Substitutions in a minibinder against a HigB family toxin

The target was a HigB family toxin from a type II toxin-antitoxin system of Hymenobacter, or possibly one domain of it. Its site consisted of largely hydrophobic strand residues bordered by loops bearing basic side chains.

Target sequence: MVIIKLQPLRDFIAAYPDARASLSQWITTVEQADWGTPNELKSVYPNASLVANDRVVFNISGNRYRLVVLIIYRVRTVFIRFIGPHSAYDQLDVATV

Starting minibinder, 63 residues: SNPVSLSIRIDKEGGYVYIDLNGEEKRFTKEEAIDYLIKIMQEDEDLTKKNVKLIQKVIRELQ

Folding the sequences together gives this model.
């Protein structure tokens, strides 16, 4: 999968160093993945939340952080929409971020 | 179905992005262009690999 853009994740790791291991592993896994369907993603990340409007929510560093992406499976592209603490996530409209 | 024709021009001086989809050119702000290009990727089943890579490159540059 192609991730657009990595820099927000690198900036987040600089601000929240305890996310580094989890986010680095997520980046590696997603870059190496070739998910053509949501079911293929769920087989690797069974706890990921599939949300309306092609959003997927990942738990990062246990329950501390939420990562929201937009995935277009047909073109193998993943857009970073939100990364932050779960308290900031609770204030989002995930379907529109 | 027919192949999609897509060209993208970024006018850094004017601050606009010009997107020609199948012969129809439109002018966008940066944020509008990102949204429009994402919508093309979501909805257009006939995108070539070249056009997908072009869209990805342009969105990276604009964000």
């Amino acid at each position: 999968m192609v991730i657009i853009k990595l820099q927000p994740l690198r900036d987040f790791i600089a601000a929240y160093p305890d996310a580094r291991a989890s986010l680095s592993q997520w980046i590696t896994t997603v870059e190496q993945a070739d998910w053509g369907t949501p079911n293929e993603l769920k087989s690797v990340y069974p706890n990921a939340s599939l949300v309306a409007n092609d959003r997927v929510v990942f738990n990062i560093s246990g329950n501390r952080y939420r990562l929201v992406v937009l995935i277009i499976y047909r073109v193998r592209t993943v857009f970073i929409r939100f990364i932050g603490p779960h308290s900031a996530y609770d204030q989002l409209d995930v379907a529109t971020v | 179905s027919n192949p999609v024709s897509l060209s993208i021009r970024i006018d850094k001086e004017g601050g606009y992005v010009y997107i020609d989809l199948n012969g129809e050119e439109k002018r966008f702000t940066k944020e509008e262009a990102i949204d429009y290009l994402i919508k093309i990727m979501q909805e257009d089943e006939d995108l070539t690999k070249k056009n997908v890579k072009l869209i990805q490159k342009v969105i990276r540059e604009l964000q």

All structures were predicted, and every effect on binding was judged from the computed interfaces rather than measured.

In the starting model, the binder's first helix set Ile38, Met41 and Gln42 against target Leu70, Ile72, Val75, Thr77 and Phe79, while its end and the following loop met target Arg74. The second helix shared this patch and reached target Val2 through Lys5.

For the mutant I40D+D44Y+E45D, predicted affinity decreased sharply from the start. Binder Asp44 had made a backbone hydrogen bond to target Arg74, Glu45 had rested against that arginine, and Ile40 had grazed it. The mutant could not be placed reliably. Aspartate at 40 may have weakened the helix, but its effect was not isolated.

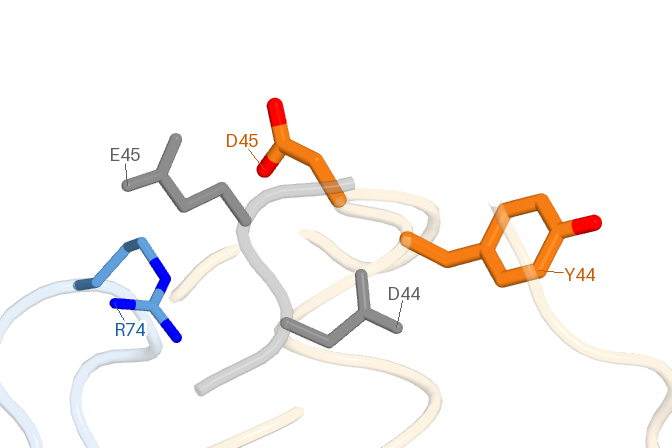
E45D and D44Y overlaid on the starting pose near target Arg74, with old side chains gray, new ones orange and target residues blue. Throughout, dashed lines are the polar contacts of just the one model drawn; the text follows the consensus of the predictions, so the two can differ.

P3A+M41L brought a predicted gain and became the working design. Binder Leu41 kept methionine's contacts with target Val75 and Phe79 and its backbone hydrogen bond to Arg74, but traded Thr77 for Ile72. A branched hydrocarbon plausibly suited these nonpolar neighbors. Binder position 3 made no lasting target contact, though an indirect contribution remained possible.

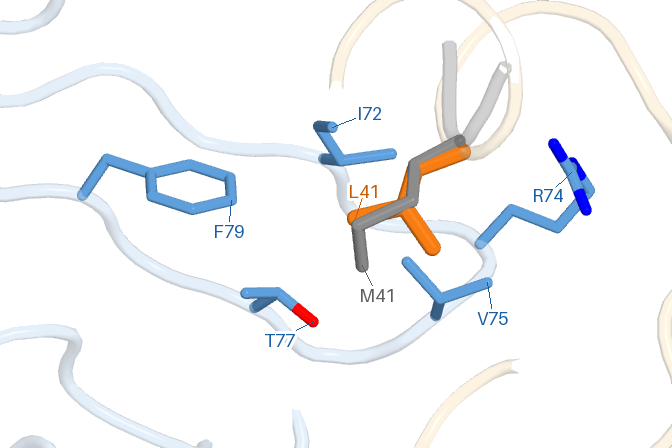
M41L among target Ile72, Arg74, Val75, Thr77 and Phe79.

The predicted effect of D44Y+R60V+Q63E was negative. All three binder positions kept their backbone hydrogen bonds, but Val60 lacked arginine's hydrogen bond to the backbone of target Ile3, and binder Gln56 lost contact with target Val2. Short, nonpolar valine may have served this edge of the site poorly.

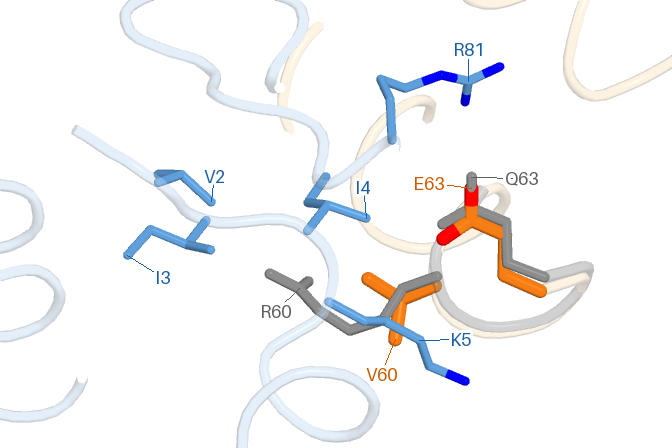
R60V and Q63E with target Val2, Ile3, Ile4, Lys5 and Arg81.

L41I+E45N produced a large predicted loss. No dependable complex emerged to show what became of binder Leu41's hydrophobic contacts or Glu45's contact with target Arg74. Isoleucine branches closer to the backbone than leucine, so it may have fitted badly despite their equal size.

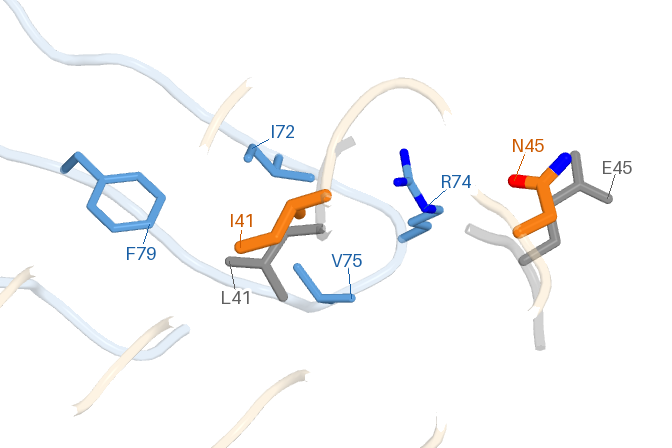
L41I and E45N with target Ile72, Arg74, Val75 and Phe79.

L41W+E45Y+R60M was predicted to be strongly deleterious, and its binding mode was uncertain. Tryptophan may have been too bulky for binder Leu41's place among target Ile72, Val75 and Phe79, while methionine could not reproduce Arg60's hydrogen bond to target Ile3.

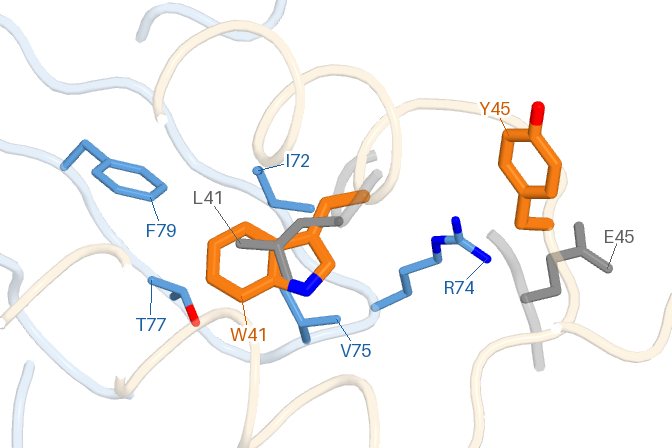
L41W and E45Y beside target Ile72, Arg74, Val75 and Phe79.

With L41M+D44S+I59L, predicted affinity decreased. Binder Met41 touched target Val75 and Thr77 but lacked leucine's contacts with Ile72 and Phe79, and binder Arg60 stopped packing against target Lys5. Binder Ser44 and Leu59 preserved their predecessors' contacts. Looser packing may explain the loss, although no single substitution could be blamed.

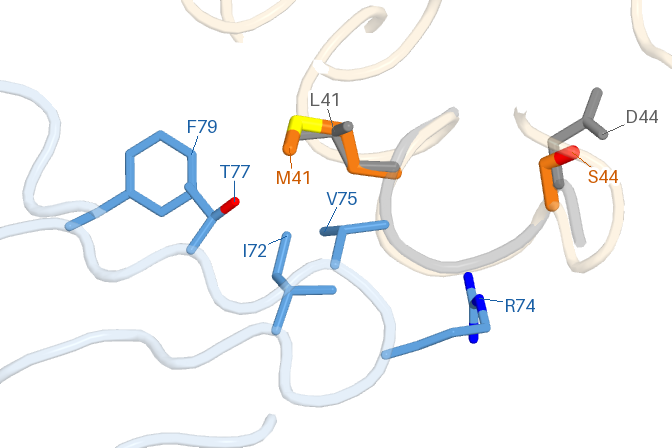
L41M and D44S with target Ile72, Arg74, Val75, Thr77 and Phe79.

L41W+Q42W+R60E had a strongly negative predicted effect and gave no trustworthy pose. Binder Leu41 and Gln42 had both leaned on target Ile72, where adjacent tryptophans may have caused crowding. Glutamate also could not donate the hydrogen bond that binder Arg60 had offered target Ile3.

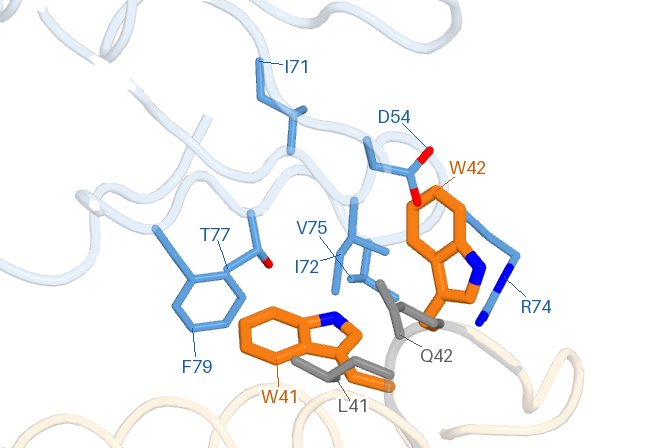
L41W and Q42W overlaid on the working design's pose near target Asp54, Ile72, Arg74, Val75 and Phe79.

Predicted affinity fell steeply for I38L+I59V. Both binder isoleucines had contacted target Phe79, with Ile38 also reaching Leu70, and the mutant found no convincing placement. Both substitutions preserved hydrophobicity, suggesting that shape and reach mattered around this aromatic ring.

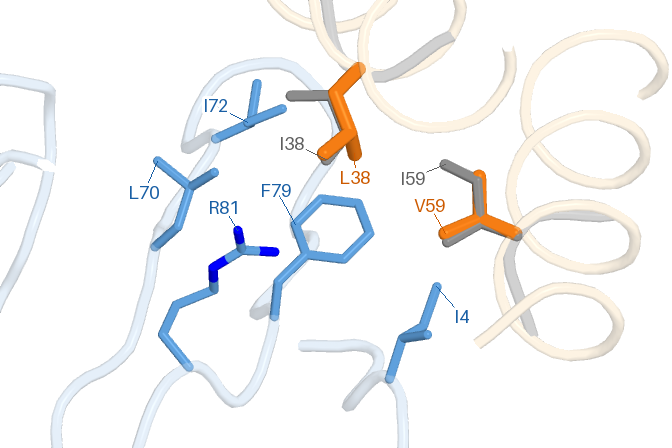
I38L and I59V overlaid on the working design's pose near target Ile4, Leu70, Ile72 and Phe79.

L41P+E45W+Q63T led to a large predicted loss, leaving the new contacts unresolved. Proline lacks a backbone amide hydrogen and may have distorted the first helix where binder Leu41 had met the hydrophobic patch. The other substitutions altered residues that had engaged target Arg74 and Lys5.

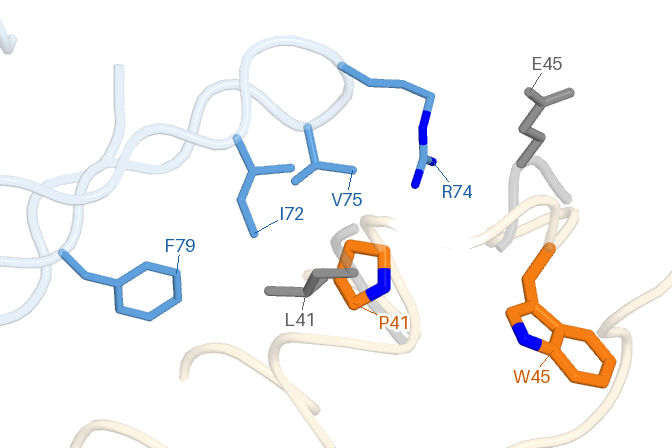
L41P and E45W overlaid on the working design's pose beside target Ile72, Arg74, Val75 and Phe79.

E43Y+Q63M was predicted to be neutral and was not kept. Binder position 43 still only brushed target Arg74. Binder Met63 exchanged a backbone hydrogen bond to target Lys5 for glancing contacts with Ile4, Lys5, Phe79 and Arg81, and binder Arg60 lost its bond to target Ile3. The contacts did not explain why these losses were tolerated.

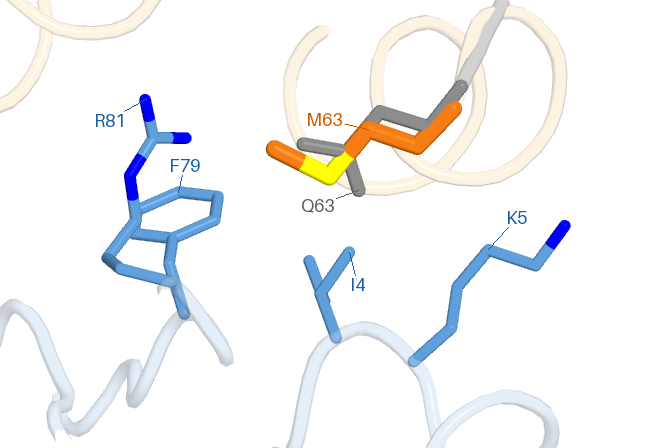
Q63M with target Ile4, Lys5, Phe79 and Arg81.

For I38V+E45K+V52I, the predicted effect was strongly negative. Binder Val38 merely skimmed target Leu70 and Ile72, whereas isoleucine had packed against Leu70 and Phe79. Binder Lys45 scarcely reached target Arg74, while Ile52 retained the contact with target Val75. Hydrogen bonds from binder Gln42 to target Arg74 and binder Arg60 to target Ile3 also disappeared. Shortening residue 38 may have loosened the wider interface.

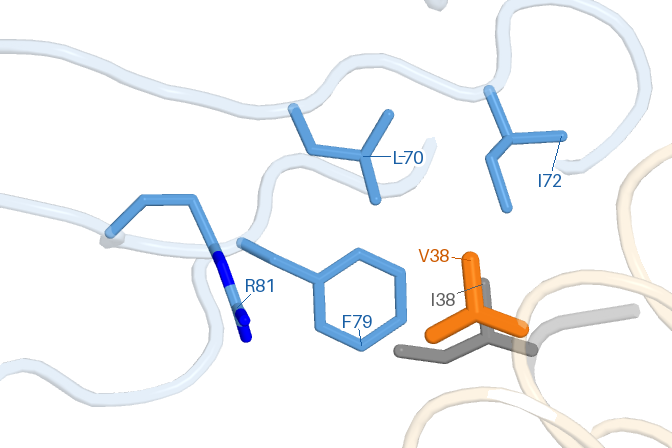
I38V with target Leu70, Ile72, Phe79 and Arg81.

I38K+L41I+E43D was predicted to be highly deleterious, and no reliable complex was obtained. Lysine probably fitted poorly where binder Ile38 had covered target Leu70 and Phe79, since burying a charge is costly. Reshaping residue 41 or placing aspartate in the helix could also have contributed.

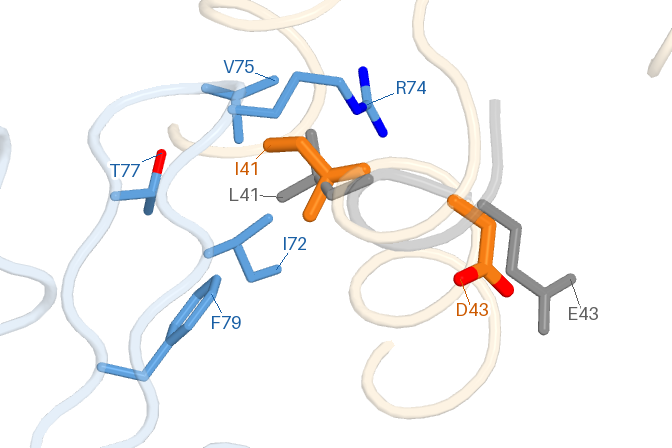
L41I and E43D overlaid on the working design's pose near target Ile72, Arg74, Val75 and Phe79.

A large predicted loss followed E43I+I59V, whose position on the target was uncertain. Binder Glu43 had been peripheral, whereas Ile59 had lain against target Phe79. Together with I38L+I59V, this suggested that valine was too short at 59, though it was never tested alone.

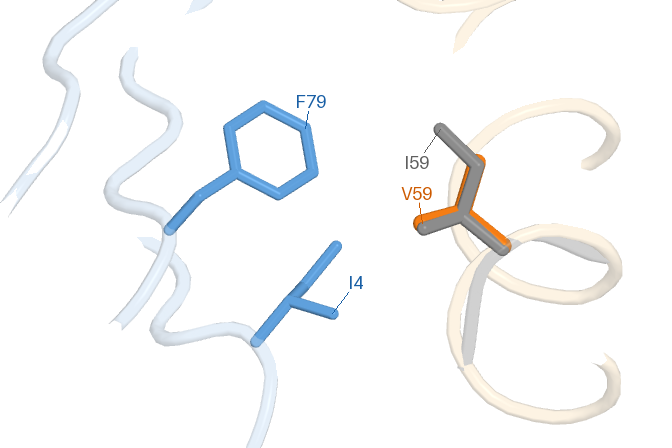
I59V overlaid on the working design's pose beside target Ile4 and Phe79.

Q42A+E43R+Q63N greatly decreased predicted affinity. Binder Ala42 still touched target Ile72 but lost the backbone hydrogen bond to Arg74, which binder residue 43 still only grazed. The bonds from binder 63 to target Lys5 and binder Arg60 to target Ile3 also vanished. Weaker polar anchoring on both sides of the patch was a plausible cause.

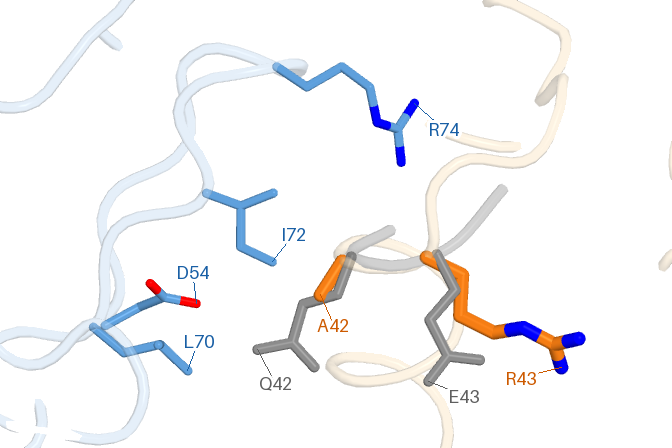
Q42A and E43R with target Asp54, Leu70, Ile72 and Arg74.

V4A+E45K+D46N was predicted to be beneficial and joined P3A+M41L in the working design. Binder positions 4 and 46 had no persistent target contact before or after. Binder Lys45 lay against target Arg74 as glutamate had, but brought two positive charges together. That would normally be unfavorable, so the contacts did not account for the gain.

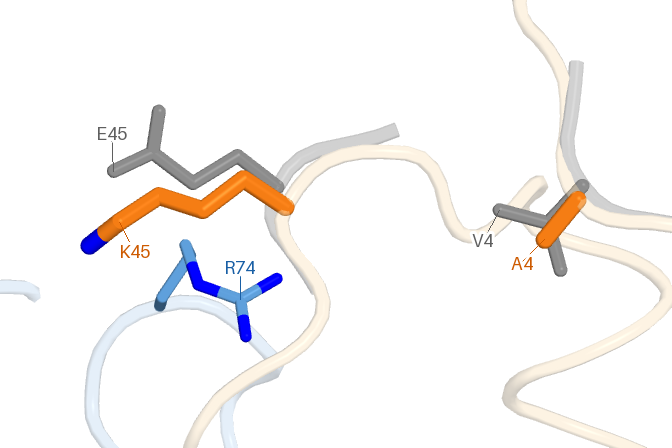
E45K and V4A, shown with target Arg74.

With L41M+D44E+R60K, predicted affinity increased, and all three substitutions were kept. Binder Met41 traded target Ile72 for Thr77 while retaining Val75 and, unlike in L41M+D44S+I59L, Phe79. Binder Glu44 preserved the backbone hydrogen bond to target Arg74. Binder Lys60 lost the bond to target Ile3 but maintained its contacts with Ile4 and Lys5. No contact clearly explained the gain, and the merit of methionine at 41 may have depended on the accompanying residues.

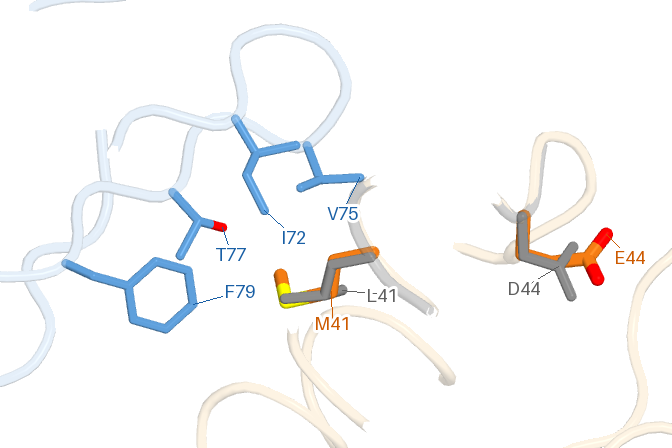
L41M and D44E with target Ile72, Val75, Thr77 and Phe79.

This mutant was the best design overall, with a confidently modelled interface and a large predicted gain over the start. With Met41 restored, its net substitutions were P3A+V4A+D44E+E45K+D46N+R60K.

Final sequence: SNAASLSIRIDKEGGYVYIDLNGEEKRFTKEEAIDYLIKIMQEEKNLTKKNVKLIQKVIKELQ

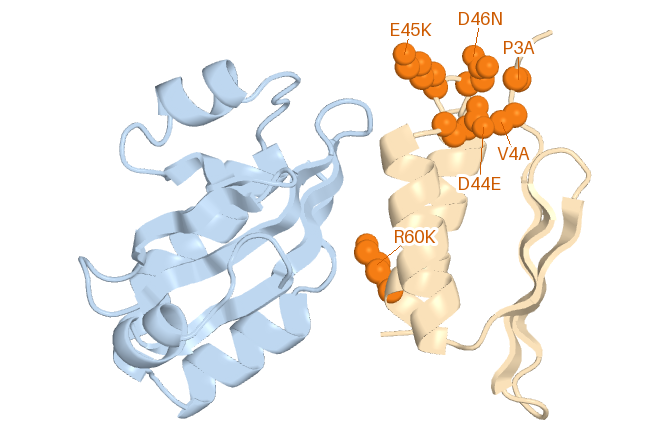
The final complex, with the target pale blue, the binder pale orange and side chains that differ from the start as orange spheres.

The predictions favored a binder that covered target Phe79 with isoleucines at 38 and 59 and methionine or leucine at 41, supported by binder Val52 against target Val75. Around this center, they favored backbone hydrogen bonds from binder 41, 42 and 44 to target Arg74, and from binder 60 and 63 to target Lys5. The best design kept Gln42 against target Ile72, Gln56 hydrogen-bonded to target Thr77, and a long basic side chain at 60 along target Ile4 and Lys5. Binder position 44 accepted either acidic residue, and the bond to target Ile3 was dispensable. Although substitutions were always tested in groups, the predictions argued against shortening 38 or 59, reshaping or charging 38, and placing isoleucine, tryptophan or proline at 41.